# A minibinder on the strands and loops of a molybdopterin-dependent oxidoreductase

The binder covers a patch of strands and adjoining loops on a molybdopterin-dependent oxidoreductase, a surface that mixes charged and polar side chains with small hydrophobic ones.

Target sequence: MASTSSESIVASLGSPRRRRGQVARPRSFTMARLRGLPQQAVRVRYQTSHGAEKHTFTGPLLSDVLQPAEPRIDPDAKNAQLRLVVTATGSDGYRATLARAELDPAFSGKKVLLAVTQDSAKLDREGPRLVVPGDVKGGRYVSGVVRLHVGDTDALDPA

Starting binder, 63 residues: MIEEMKKLLKKAEETDDPEERAKAFREFNRLYNKNEGLSKEIDKLDEEYIKILEKKGYKFIPQ

Computed backbone of the complex, before any changes:
Amino acid sequence: MASTSSESIVASLGSPRRRRGQVARPRSFTMARLRGLPQQAVRVRYQTSHGAEKHTFTGPLLSDVLQPAEPRIDPDAKNAQLRLVVTATGSDGYRATLARAELDPAFSGKKVLLAVTQDSAKLDREGPRLVVPGDVKGGRYVSGVVRLHVGDTDALDPA
Amino acid sequence: MIEEMKKLLKKAEETDDPEERAKAFREFNRLYNKNEGLSKEIDKLDEEYIKILEKKGYKFIPQ
Repeated sequence: MASTSSESIVASLGSPRRRRGQVARPRSFTMARLRGLPQQAVRVRYQTSHGAEKHTFTGPLLSDVLQPAEPRIDPDAKNAQLRLVVTATGSDGYRATLARAELDPAFSGKKVLLAVTQDSAKLDREGPRLVVPGDVKGGRYVSGVVRLHVGDTDALDPA
Repeated sequence: MIEEMKKLLKKAEETDDPEERAKAFREFNRLYNKNEGLSKEIDKLDEEYIKILEKKGYKFIPQ
């Protein structure tokens, strides 16, 4: 018998009506909300099929975007975040994942952004972009992110 | 090209118009990315860029 205890963050660009509580506890965000979080700037270099690209991105840390929807970690359930996967979905359906622990300073400490500018140009038409500093290839730089999901691998592959 | 980069930083620091500042930053970064590593003066200009950026409320994440 499958036991379902899932924690999900579903965030969509521009619609506060998504805040009205599905079982997965969806939340919405807007570009204005993203711009209201503490802003970072990062230069990155990554490889694409068309050669190397260098860009400057600004925006909030992904961990700051996720924090309001994440449950508090039970201190007696040490390292429960190690089972969590973040999925970013773009407006064209493209997806990439990262382990939640990649964001944690106790583990990889990656300063992943959900960027609102690329090369000082606002991404208002394109939507926010995932920025994963340190990746050699650019495949996790999801454009036009419309959804973020934090999933527990126990729900995906139940015991 | 050094003089152009200096002018862009001065413009970005002095302007009150966020769109003018964004354009200046964009062109500065284009020139920096094309020419990084060529001289210590370019490196010093990038340090100045970072200071201006942080004065404008961003935290720069070094790589």

All structures and binding changes described here are computed predictions, not experimental observations.

At the start, the binder's helices 2 and 3 meet target Arg43 and Lys54, while its C-terminal tail makes backbone hydrogen bonds to target Gln39 and Ala41. Each mutant is made from the best binder so far, the incumbent, and compared with it.

## The helical face and the tail

The first mutant changes arginine 26 to histidine, asparagine 29 to leucine, tyrosine 32 to leucine and tyrosine 58 to methionine. It ranks higher and becomes the incumbent. His26 hydrogen-bonds to the backbone of target Asp119, which the arginine only grazed. Leu29 trades a hydrogen bond to target Arg43 for packing against Thr56 and Asp119, and Leu32 largely lets go of that arginine. Met58 keeps the tyrosine's contacts and adds target Gln40 and Ala41. The four contributions cannot be separated.

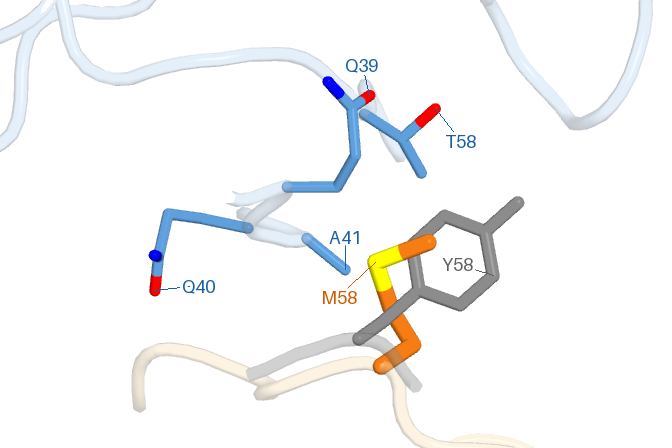
Tyrosine 58 to methionine beside target Gln39, Gln40, Ala41 and Thr58, with the old side chain gray, the new one orange and target residues blue. Each close-up shows one of several predicted models, with close polar atoms joined by dashes; only those that persist from model to model count as bonds in the text.

Next come phenylalanine 25 to histidine, aspartate 43 to glutamate and tyrosine 49 to methionine. Predicted affinity is higher, and all three carry forward. Where phenylalanine brushed target Ser120, His25 hydrogen-bonds to Ser120 and Arg43 and lies against Thr56 and Asp119. Binder Glu43 and Met49 hardly reach the target. A polar ring plausibly suits this polar site, though the whole pose also shifts, bringing Leu29 against target Arg43 and His55, and Leu32 against target Lys54.

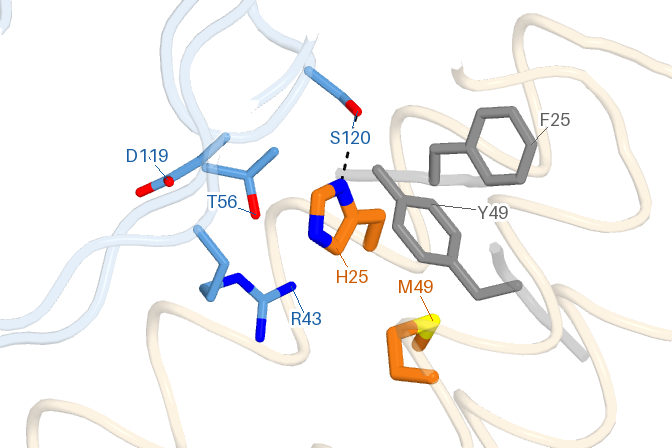
Phenylalanine 25 to histidine and tyrosine 49 to methionine, with target Arg43, Thr56, Asp119 and Ser120.

Alanine 22 to leucine, histidine 25 to serine and glutamate 43 to glycine together rank far lower. The mutant cannot be placed reliably on the target. Serine is probably too short to bridge target Arg43 and Ser120, and glycine may loosen helix 3.

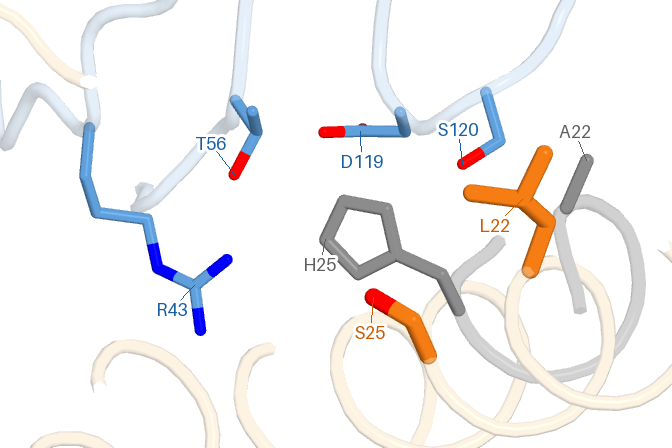
Histidine 25 to serine and alanine 22 to leucine, with target Arg43, Thr56, Asp119 and Ser120.

With leucine 32 to phenylalanine, lysine 59 to glutamate and glutamine 63 to phenylalanine, predicted affinity is much lower. No dependable pose emerges. In the incumbent, Leu32 rests on target Lys54, Lys59 bonds through its backbone and Gln63 is peripheral, which singles out no culprit.

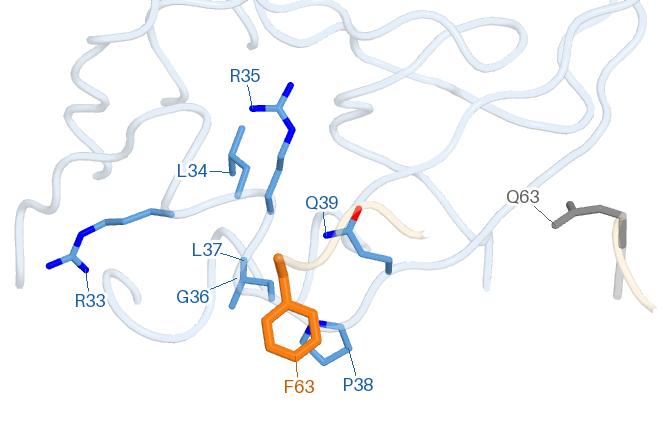
Glutamine 63 to phenylalanine, with the target stretch from Arg33 to Gln39.

Combining histidine 25 to phenylalanine, leucine 29 to isoleucine and lysine 59 to arginine is predicted to impair binding severely. The pose is uncertain. Phenylalanine cannot make the histidine's hydrogen bonds, but earlier designs accommodated it, so the other substitutions may share the blame.

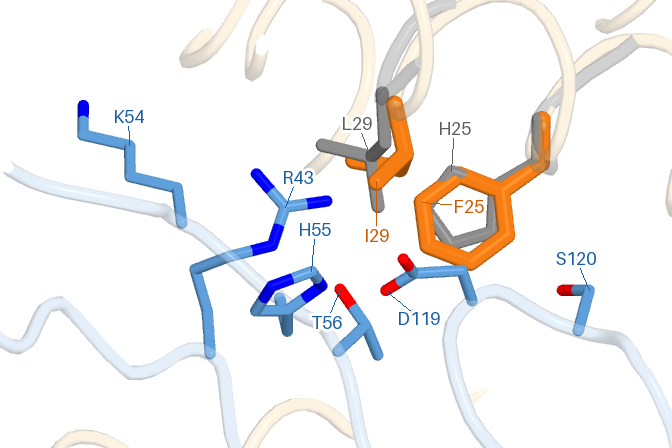
Histidine 25 to phenylalanine and leucine 29 to isoleucine, with target Arg43, His55, Asp119 and Ser120.

## Around target Arg43 and Lys54

A mutant carrying alanine 22 to glutamate, leucine 38 to alanine, aspartate 46 to serine and isoleucine 50 to leucine ranks far lower. Its placement is unresolved. The incumbent's Asp46 forms salt bridges with both target Arg43 and Lys54, and losing that charge is a likely cost.

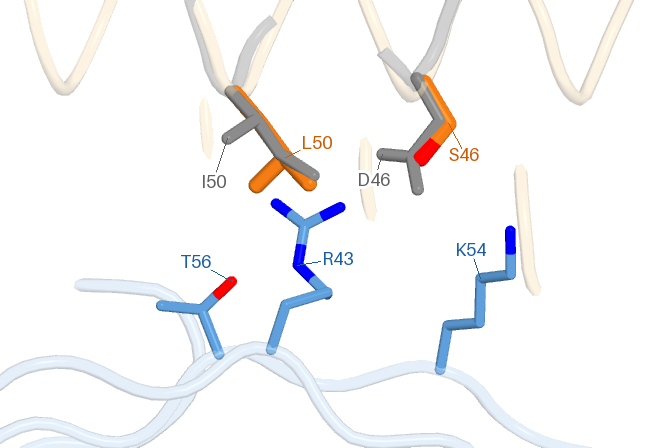
Aspartate 46 to serine and isoleucine 50 to leucine, with target Arg43, Lys54 and Thr56.

Glutamate 43 to proline, aspartate 46 to isoleucine and phenylalanine 60 to valine lower predicted affinity sharply. Without a trustworthy pose, several causes remain possible. Proline can break helix 3, isoleucine cannot form salt bridges, and valine is too small to match Phe60's reach across target Ala41, Val42, Arg43 and Thr56.

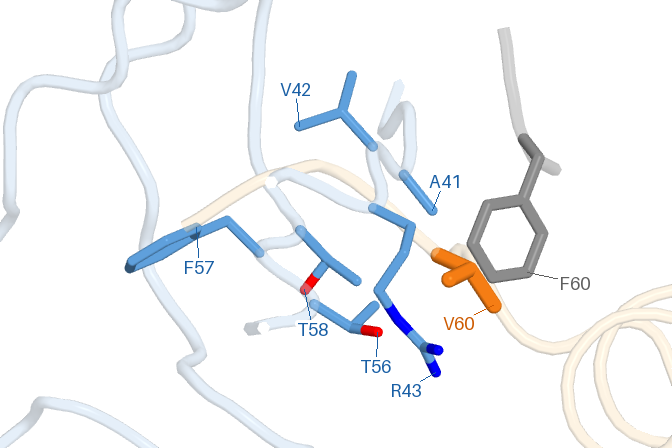
Phenylalanine 60 to valine, with target Ala41, Val42, Arg43 and Thr56.

Leucine 29 to phenylalanine, on its own, ranks far lower. The ring still meets target Arg43 and His55 but exchanges Asp119 for Lys54, and binder Phe60 loses target Val42. The extra bulk may disturb how the binder sits.

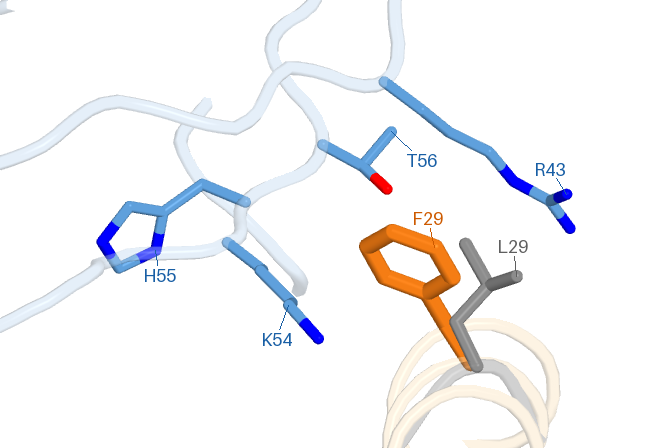
Leucine 29 to phenylalanine, with target Arg43, Lys54, His55 and Thr56.

## The target's Asp119 loop and Ala41 strand

Changing histidine 26 to arginine, aspartate 46 to proline and proline 62 to leucine is predicted to impair binding greatly. The complex is poorly defined. His26 and Pro62 make only glancing contacts in the incumbent, so suspicion falls on Pro46, which removes the salt-bridging charge and may distort helix 3.

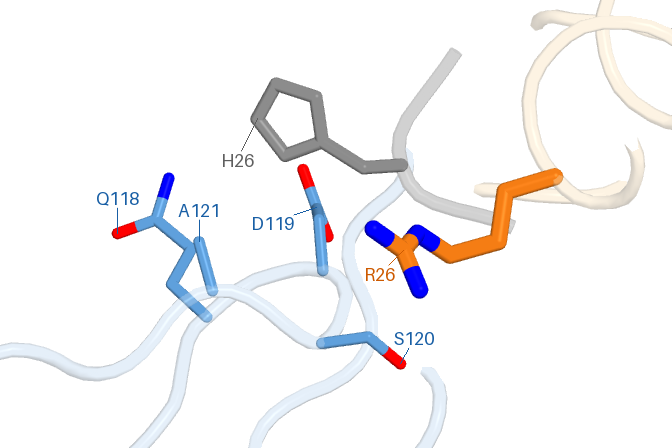
Histidine 26 to arginine, with target Gln118, Asp119, Ser120 and Ala121.

For leucine 38 to lysine, lysine 44 to glutamate, lysine 59 to tyrosine and glutamine 63 to aspartate, predicted affinity is far lower. No reliable arrangement is found. None of the replaced side chains has a firm hold on the target, so the contacts leave this unexplained.

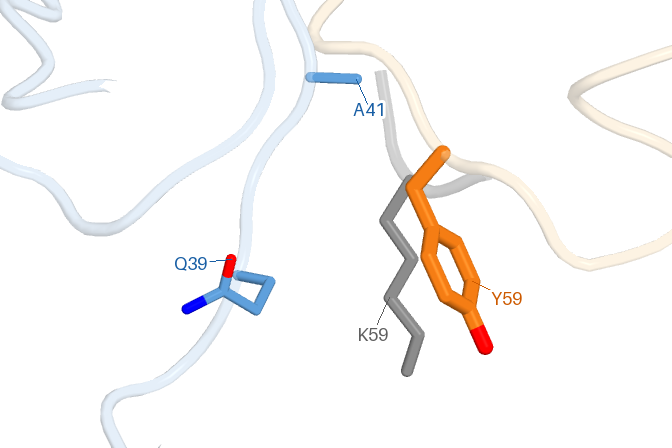
Lysine 59 to tyrosine, with target Gln39 and Ala41.

The single substitution of histidine 26 to aspartate ranks much lower. Asp26 gains hydrogen bonds to target Ser120, but binder His25 loses its own bond to that serine and its packing against the loop. The two neighbors seem to compete, and a carboxylate near target Asp119 may also be repelled.

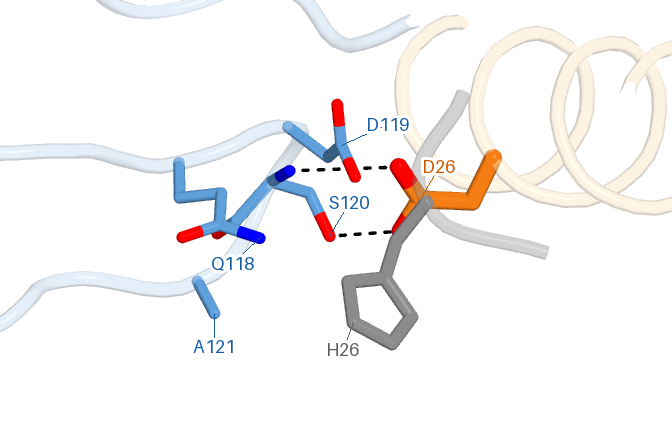
Histidine 26 to aspartate, with target Gln118, Asp119, Ser120 and Ala121.

Histidine 25 to phenylalanine, leucine 29 to asparagine, leucine 32 to tyrosine and phenylalanine 60 to methionine together bring a steep fall in predicted affinity. The new contacts are uncertain. Three substitutions restore starting residues, presumably undoing helix 2's newer interactions, while the fourth removes the tail's broad aromatic contact.

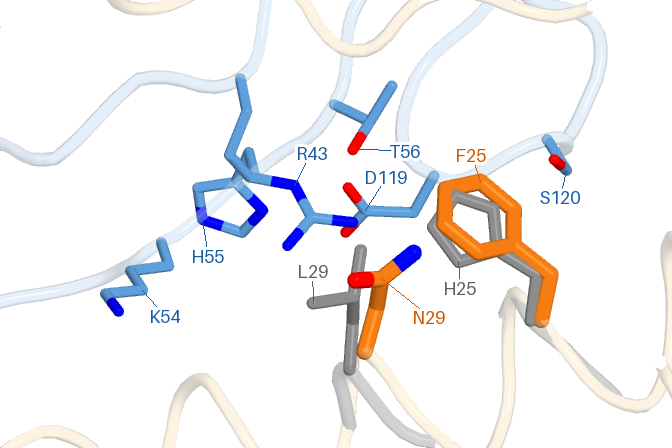
Histidine 25 to phenylalanine and leucine 29 to asparagine, with target Arg43, His55, Asp119 and Ser120.

Lysine 59 to threonine alone is predicted to impair binding strongly. The backbone hydrogen bond to target Ala41 survives, and the contacts do not account for the loss.

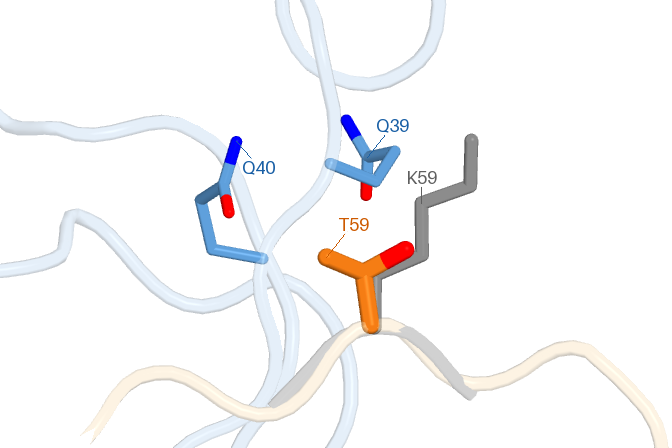
Lysine 59 to threonine, with target Gln39 and Gln40.

The mutant with leucine 32 to phenylalanine, asparagine 33 to tyrosine, leucine 38 to glutamate and isoleucine 61 to alanine ranks far lower. It has no well-defined pose. Alanine probably gives up Ile61's packing against target Gln40, Val42 and Lys111, and tyrosine is unlikely to reproduce Asn33's hydrogen bond to the target's Lys54 backbone.

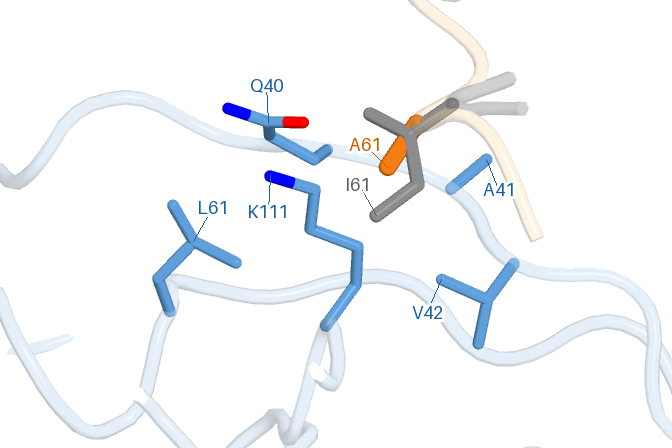
Isoleucine 61 to alanine, with target Gln40, Ala41, Val42 and Lys111.

## Target Arg43 and the flanking patches

Isoleucine 50 to tyrosine is predicted to improve binding, and this mutant becomes the incumbent. Both residues lie against target Arg43, but that arginine now gains a salt bridge to binder Glu47 while losing its contacts with His25 and Leu29. An aromatic ring suits arginine's flat, charged end and may hold it toward the acids of helix 3.

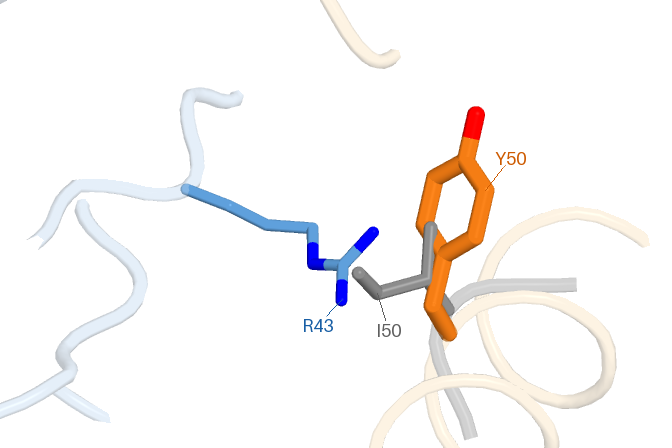
Isoleucine 50 to tyrosine, with target Arg43.

With histidine 26 to lysine, predicted affinity is lower. In this incumbent His26 hydrogen-bonds to the backbone of target Asp119, whereas lysine only skims the loop. An opposite charge apparently does not compensate for that bond, nor does new packing of binder Ala22 against target Ser120.

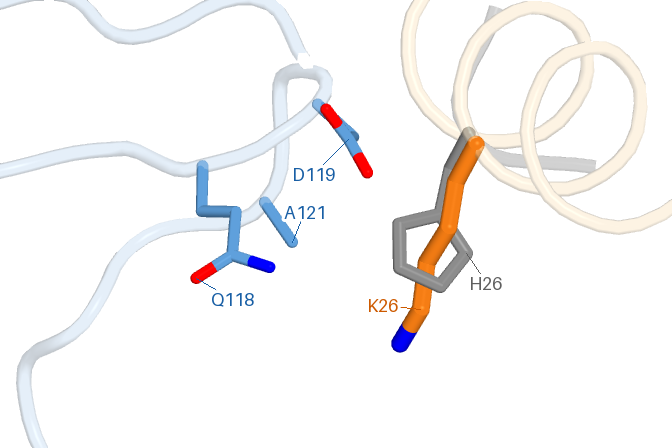
Histidine 26 to lysine, with target Gln118, Asp119 and Ala121.

Leucine 29 to lysine, leucine 32 to methionine, glutamate 47 to alanine and isoleucine 61 to phenylalanine together rank lower. Lys29 adds a hydrogen bond to the target's Lys54 backbone, Met32 retains the leucine's packing, and Phe61 extends to target Leu61 and Leu113. However, Ala47 forfeits the salt bridge to target Arg43, and His26 now bonds to target Asp119 through its backbone instead of its ring. These losses may outweigh the gains.

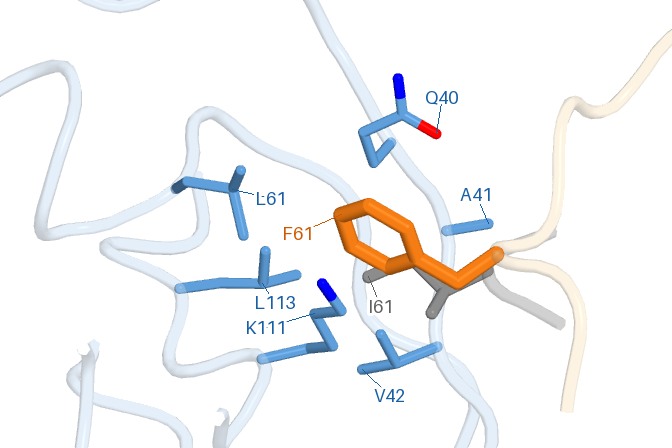
Isoleucine 61 to phenylalanine, with target Gln40, Val42, Leu61, Lys111 and Leu113.

## The whole interface

The best design is the Tyr50 mutant, which also carries His25, His26, Leu29, Leu32, Glu43, Met49 and Met58. It ranks far above the start, and its interface is confidently predicted.

Final binder: MIEEMKKLLKKAEETDDPEERAKAHHEFLRLLNKNEGLSKEIEKLDEEMYKILEKKGMKFIPQ

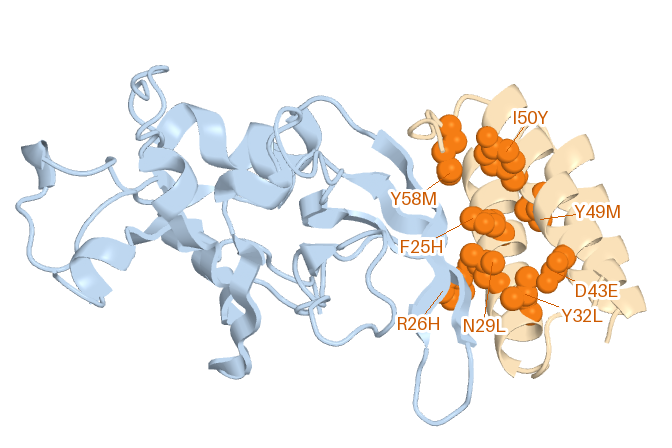
The final complex, with the target pale blue, the binder pale orange and side chains that differ from the start as orange spheres.

The predictions favor a binder that engages three regions. On helix 2, histidines 25 and 26 hydrogen-bond to the target's Asp119–Ser120 loop, while leucines 29 and 32 and Asn33 follow the target strand at Lys54 and His55. On helix 3, acids at 46 and 47 and a tyrosine at 50 surround target Arg43, with Asp46 also reaching target Lys54. In the tail, Lys59 and Ile61 pair their backbones with target Ala41, and hydrophobic side chains at 58, 60 and 61 cover the nearby surface.

Single substitutions argue against aspartate or lysine at binder position 26, phenylalanine at 29 and threonine at 59. Less directly, the combined mutants suggest keeping both acids, avoiding smaller side chains at 25, 60 and 61, and leaving proline and glycine out of helix 3.